# Nanobody mutations against the KH-like domain of Der

The target is the KH-like domain of the GTPase Der from Parasynechococcus marenigrum.

Target sequence: RRVSTSVVNEVLKEALSWRSPPTTRGGRQGRLYYGTQVASRPPSFTLFVNDPKLFGDTYRRYVERQIREGLGFDGTPVKLYWRGKQ

Starting nanobody, numbered sequentially along the chain: QVQLAETGGGLVQPGGARTLSCAASESIFRKSVIGWYRQAPGKPRELVAEITIFGITYYGDSLKGRFTISRDNAANTVNLQMNNLAPEDTALYYCNAFDPEDPDEPDYWGQGTQVTVSS

All structures and binding outcomes here are computed predictions, not measurements.

## Step 1

The parent sequence, meaning the best design so far, is initially the starting nanobody. Its E50 and D107 form salt bridges with target R31 and K85, T52 meets target Y33, and I56 meets target K13 and L16. What does E50Y/T52G/I56W/D107Q do?

Result: Predicted binding is far weaker, and no reliable pose emerges. Removing the salt-bridging charges may contribute, but no mutation is isolated.

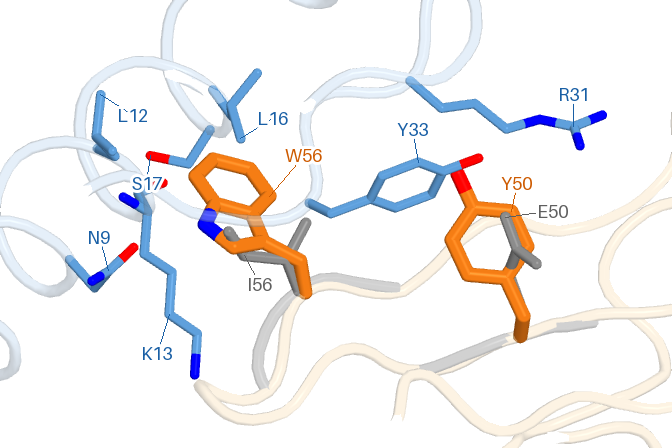
I56W and E50Y overlaid on the earlier pose near target K13, L16 and R31, with old side chains gray, new ones orange and target residues blue. In every panel, a dashed line is a polar contact in that particular model; a bond that most other predictions lack is treated as absent in the text.

## Step 2

In CDR2, G55 grazes target K13, beside I56, while Y58 lies against target R31 and L32 and hydrogen-bonds to the L32 backbone. F98 in CDR3 contacts target Y33 and K85. How does G55L/I56F/Y58T/F98I fare?

Result: It comes out far behind in the prediction, with its placement uncertain. Losing the rings at 58 and 98 could leave gaps, though blame cannot be assigned.

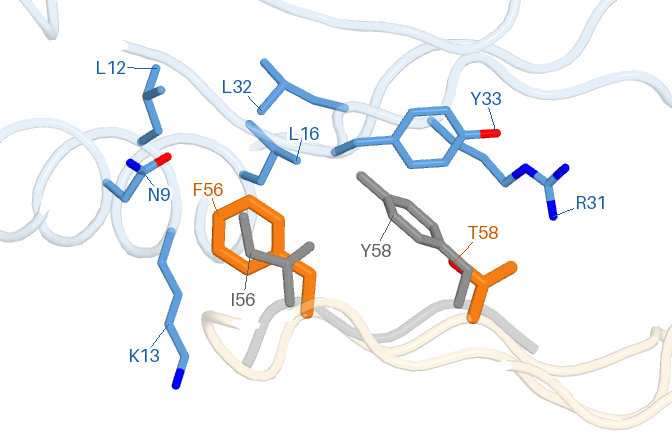
I56F and Y58T near target K13, L16, R31 and L32.

## Step 3

D99 in CDR3 only brushes target Y34. Does D99P matter?

Result: Predicted binding is about unchanged, and the parent sequence stays. P99 makes no lasting target contact, suggesting that the aspartate side chain contributes little.

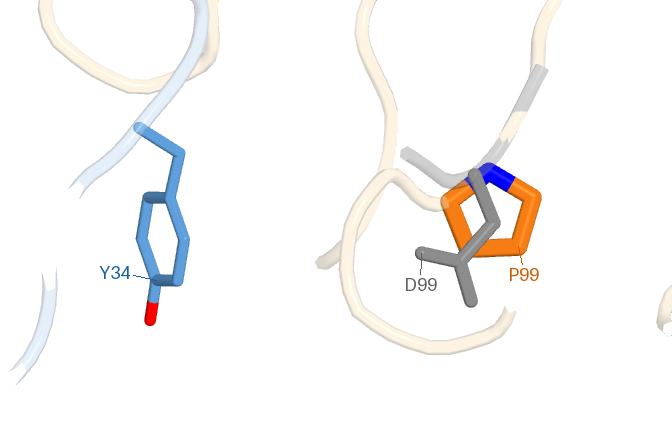
D99P near target Y34.

## Step 4

T52 and F98 share target Y33, Y58 holds target R31 and L32, and P103 rests on target K85 and Q86. What follows from T52R/Y58F/F98P/P103I?

Result: The calculation strongly disfavors it and finds no dependable pose. Arginine may crowd position 52, or proline may distort CDR3.

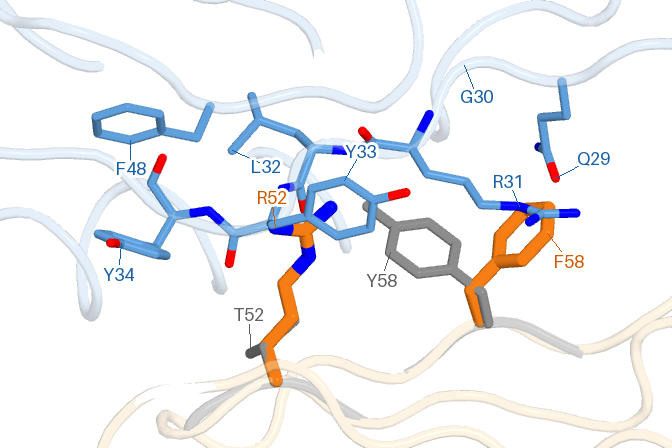
Y58F and T52R overlaid on the earlier pose near target R31, L32 and Y33.

## Step 5

T52 sits against target Y33, a strand residue. What happens with T52L alone?

Result: It is predicted to weaken binding greatly, leaving no trustworthy pose. The site probably suits threonine's compact, partly polar shape better than a longer hydrocarbon.

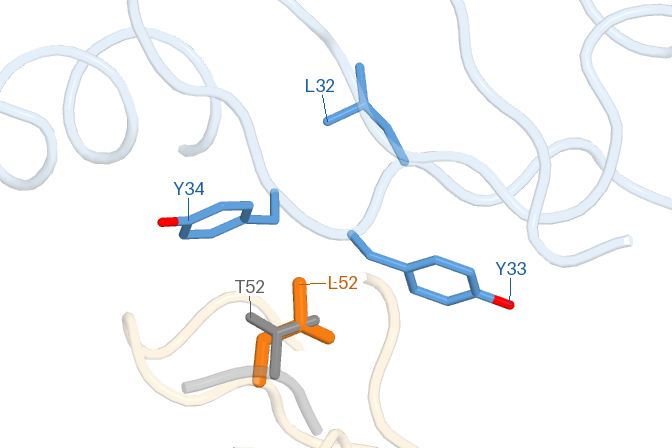
T52L beside target L32, Y33 and Y34.

## Step 6

E101 in CDR3 hydrogen-bonds to target Y34 and lies against both Y34 and F48. How does E101V compare?

Result: It comes out ahead in the prediction and becomes the parent sequence. V101 keeps the packing without the hydrogen bond. Binder I53 gains contact with target Y34, while P100 loses it and P103 eases off target K85 and Q86. This aromatic patch probably prefers a nonpolar neighbor to a charge that is costly to remove from water.

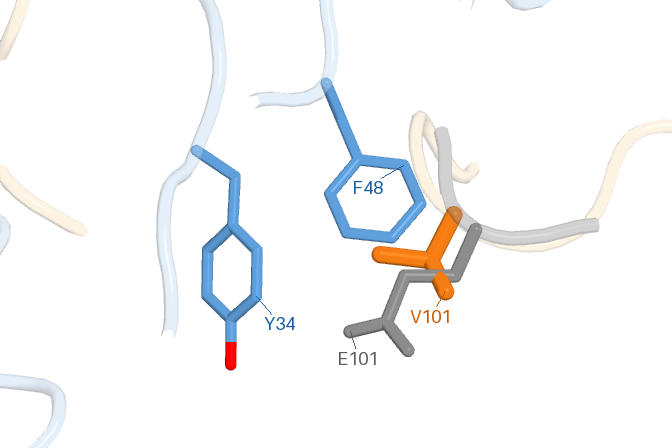
E101V beside target Y34 and F48.

## Step 7

F54 covers target T5, S6 and N9 on a helix, plus Y34. I56 meets target K13 and L16, Y58 meets R31 and L32, and F98 meets Y33. What does F54H/I56Y/Y58K/F98V do?

Result: Predicted binding is much weaker, and the pose is unresolved. Lysine beside target R31 may be repelled, but several packing surfaces change together.

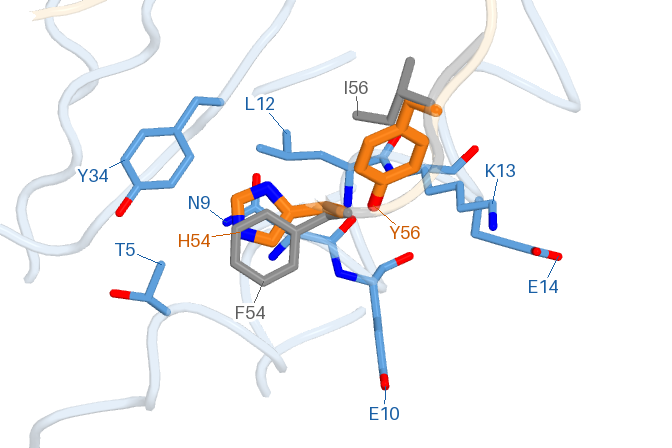
F54H and I56Y overlaid on the earlier pose near target N9, K13 and Y34.

## Step 8

Binder R30 in CDR1 has no stable target contact. Y58 bonds to the target L32 backbone, V101 meets target Y34 and F48, and P103 skims target K85. How does R30S/Y58F/V101R/P103L fare?

Result: The calculation disfavors it. R101 hydrogen-bonds to target Y34, L103 contacts target G84 and K85, and binder L47 and E50 gain contacts with target R31 and Y33, respectively. However, F58 lacks the backbone bond and I53 leaves target Y34. Those losses, or the charge at 101, may outweigh the gains.

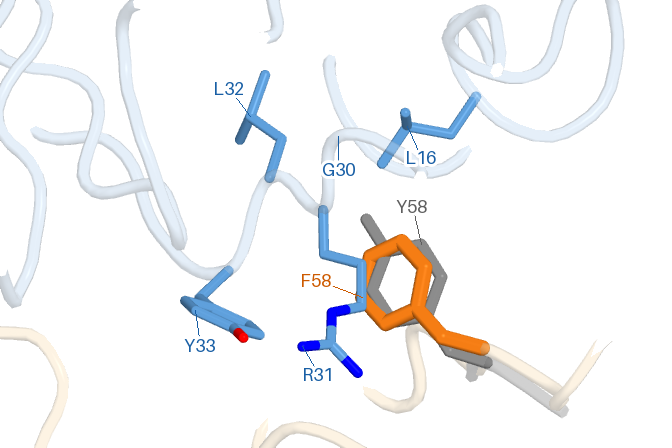
Y58F near target R31, L32 and Y33.

## Step 9

P103 makes only glancing contact with target K85. What does P103K change?

Result: The prediction is about level, so the mutation is not kept. K103 lies along target K85 and Q86, but repulsion between the lysines may offset the added contact.

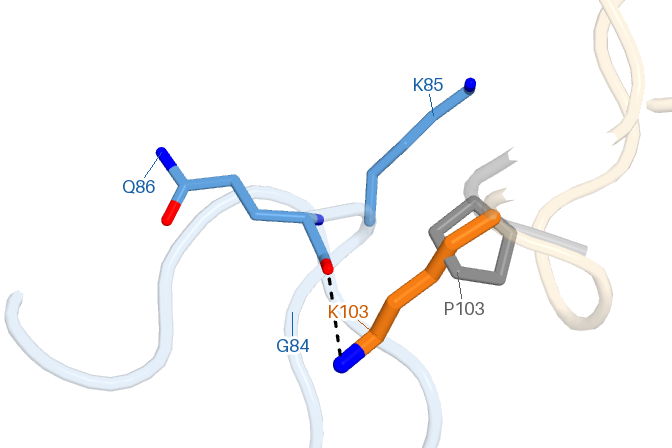
P103K beside target G84, K85 and Q86.

## Step 10

Y58 rests on target R31 and L32 and bonds to the L32 backbone. What is the effect of Y58F alone, which removes just the hydroxyl?

Result: It is predicted to weaken binding. F58 keeps the packing and adds target Y33, but the hydrogen bond disappears, as does I53's contact with target Y34. The hydroxyl probably anchors CDR2 to this target loop.

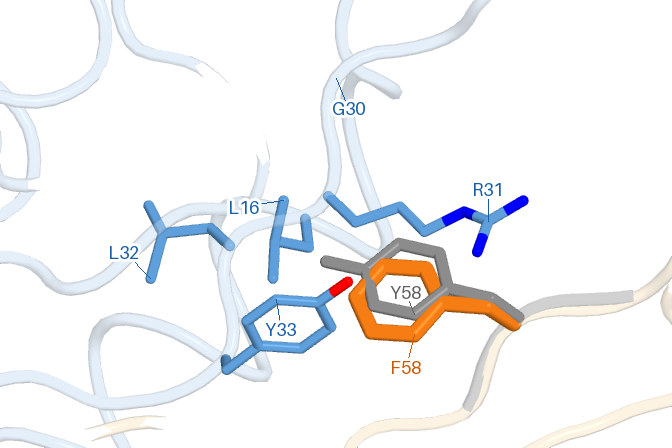
Y58F beside target R31, L32 and Y33.

## Step 11

I53 touches target Y34, F54 spans target T5, S6, N9 and Y34, and G55 and P103 graze target K13 and K85, respectively. How does I53V/F54Y/G55D/P103K compare?

Result: Predicted binding is stronger, and all four mutations enter the parent sequence. V53 loses steady contact, Y54 keeps the ring's partners, and D55 still only grazes target K13. K103 lies along target K85 and Q86 and hydrogen-bonds to the Q86 backbone. That bond may help, as may D55's negative charge near target K13, but no single mutation can be credited.

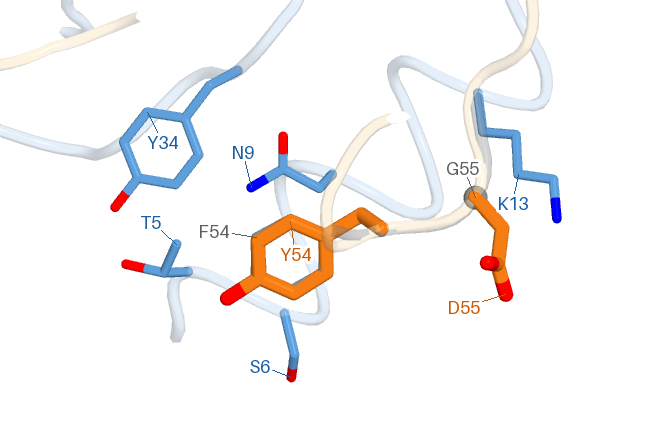
F54Y and G55D near target T5, S6, N9, K13 and Y34.

## Step 12

T52 contacts target Y33, I56 contacts K13 and L16, and Y58 contacts R31 and L32. E105 in CDR3 brushes target K85. What follows from T52V/I56L/Y58T/E105M?

Result: It falls behind in the prediction. V52 loosens from target Y33, T58 keeps only target R31, and M105 has no lasting contact. Y54 also leaves target S6, and K103 loses its backbone bond. L56 adds target N9, and binder Y37, Y59 and D61 form new hydrogen bonds, but these apparently cannot compensate.

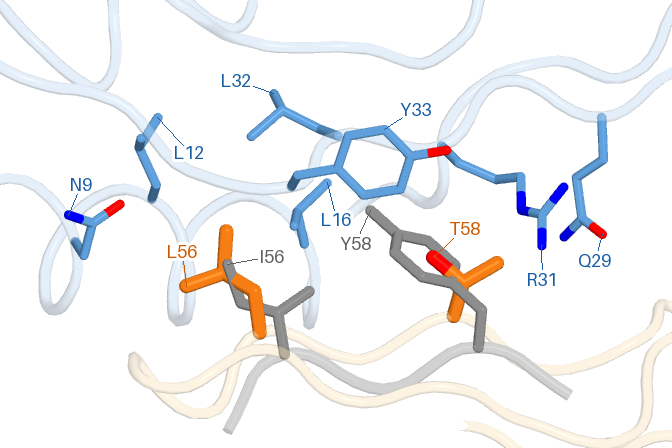
I56L and Y58T near target N9, L16, R31 and L32.

## Step 13

Y54 stretches across target T5, S6, N9 and Y34. What does Y54Q do?

Result: Predicted binding is weaker. Q54 retains only target N9, suggesting that a broad ring is needed to span the helix and the strand.

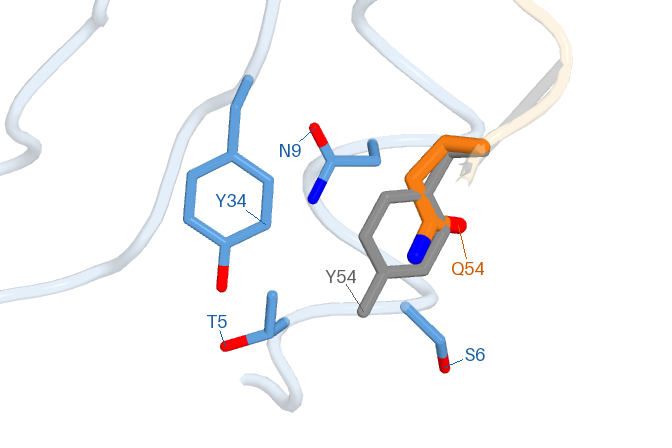
Y54Q near target T5, S6, N9 and Y34.

## Step 14

I56 nestles against K13 and L16 on the target helix. How does the isomeric swap I56L fare?

Result: It is disfavored by the calculation. L56 keeps target L16 but trades K13 for L32. With size and hydrophobicity nearly equal, isoleucine's branching near the backbone probably gives the better fit.

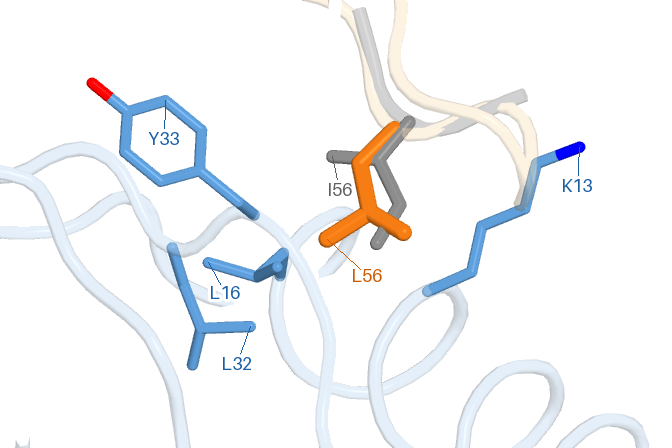
I56L near target K13, L16 and L32.

## Step 15

T52 meets target Y33, Y54 spans the target helix and Y34, D55 skims target K13, and K103 bonds to the target Q86 backbone. What about T52I/Y54L/D55Q/K103Q?

Result: It comes out far behind in the prediction, without a credible pose. Enlarging 52 and removing the ring at 54 echo steps 5 and 13, so both are plausible causes.

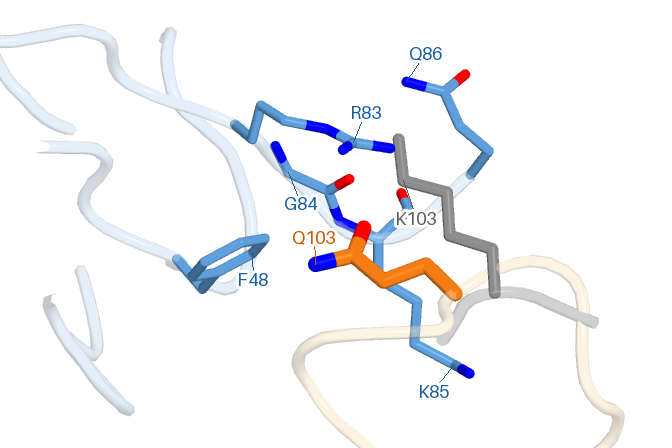
K103Q near target G84, K85 and Q86.

## Step 16

P100 in CDR3 rests on target Y33. What is the effect of P100Q?

Result: Predicted binding is far weaker. Q100 still contacts target Y33, but K103 loses its bond to the target Q86 backbone. Proline restricts backbone rotation and may hold the loop in shape.

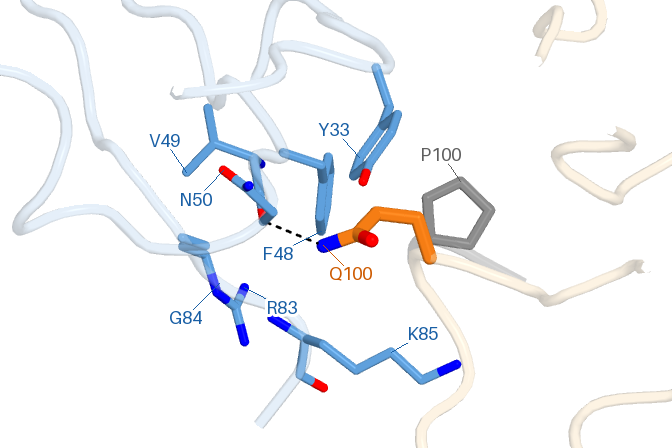
P100Q near target Y33, F48 and K85.

## Step 17

Y58 still lies on target R31 and L32 and bonds to the L32 backbone. How does Y58F fare in the current parent sequence?

Result: It is again predicted to weaken binding. F58 adds target Y33 but loses the hydrogen bond, reinforcing the inference that the hydroxyl matters.

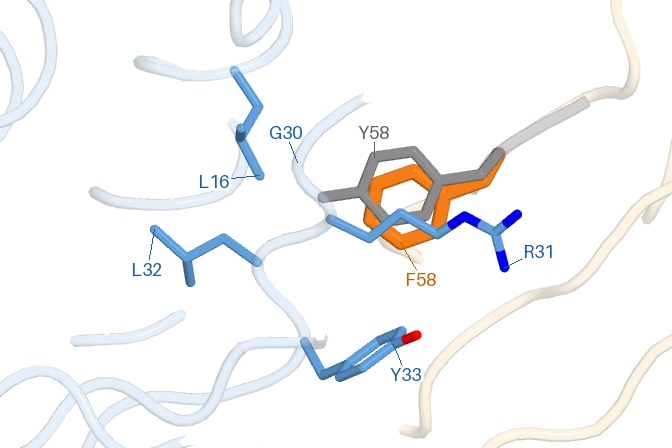
Y58F alongside target R31, L32 and Y33.

## Step 18

Y54 covers target T5, S6, N9 and Y34, D55 and I56 lie near target K13, and K103 holds target K85 and Q86. What does Y54H/D55N/I56F/K103F do?

Result: The calculation disfavors it. F56 adds target L12 and L32, and F103 spreads over target F48 and R83 to K85. Yet H54 gives up target T5 and S6, and the Q86 backbone bond is gone. Extra hydrophobic contact apparently does not make up for these losses.

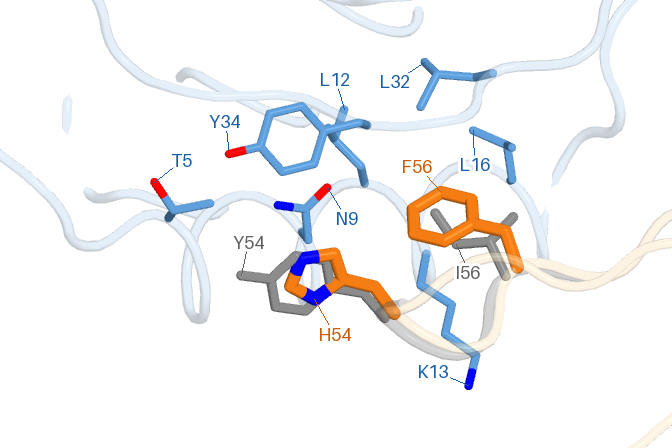
Y54H and I56F near target N9, L12, K13, L16 and Y34.

## Step 19

P100 lies against target Y33. How does P100T, with its compact side chain, compare?

Result: It is predicted to weaken binding greatly. T100 keeps the contact with target Y33, so contacts do not explain the drop. As with glutamine, lost rigidity is a plausible cause.

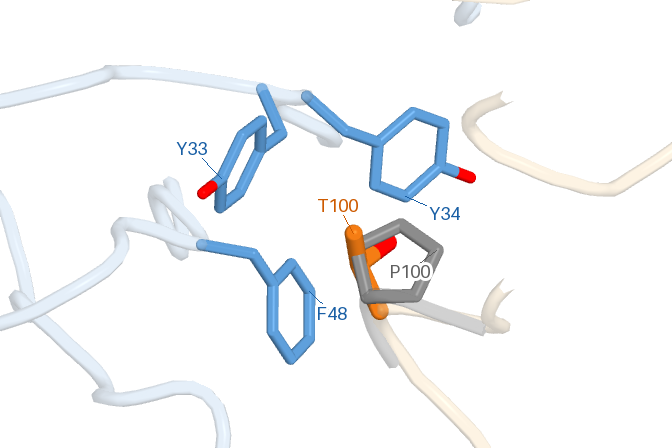
P100T near target Y33, Y34 and F48.

## What this target wants from a binder

The best design overall, from step 11, carries I53V/F54Y/G55D/E101V/P103K. It comes out far ahead of the start in the prediction, with a confidently modeled interface.

Final sequence: QVQLAETGGGLVQPGGARTLSCAASESIFRKSVIGWYRQAPGKPRELVAEITVYDITYYGDSLKGRFTISRDNAANTVNLQMNNLAPEDTALYYCNAFDPVDKDEPDYWGQGTQVTVSS

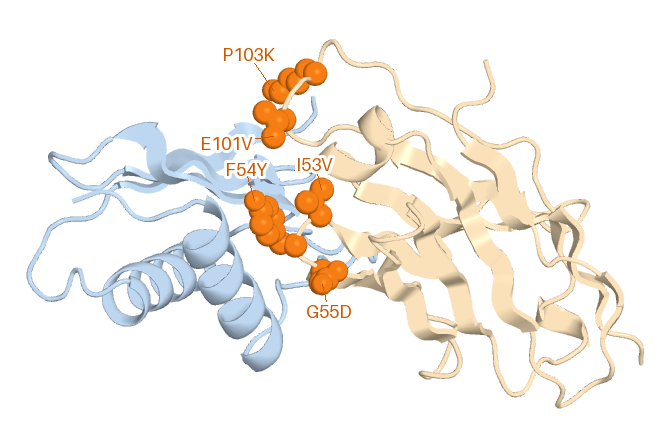
The whole final complex, with the target pale blue, the binder pale orange and side chains that differ from the start as orange spheres.

In CDR2, the predictions favor compact threonine at 52 against target Y33, tyrosine or phenylalanine at 54 across the helix and Y34, isoleucine at 56 against K13 and L16, and tyrosine at 58 bonding to the L32 backbone. In CDR3, they favor proline at 100 and small, nonpolar valine at 101 against target Y34 and F48.

The best design also retains V33 and F98 against target Y33, and salt bridges from E50 and D107 to target R31 and K85, though none is tested alone. Lysine at 103 is favored only in combination.

The predictions argue against enlarging 52, shrinking the ring at 54, using leucine at 56, removing the hydroxyl at 58 or replacing P100. Added contacts alone do not ensure stronger predicted binding.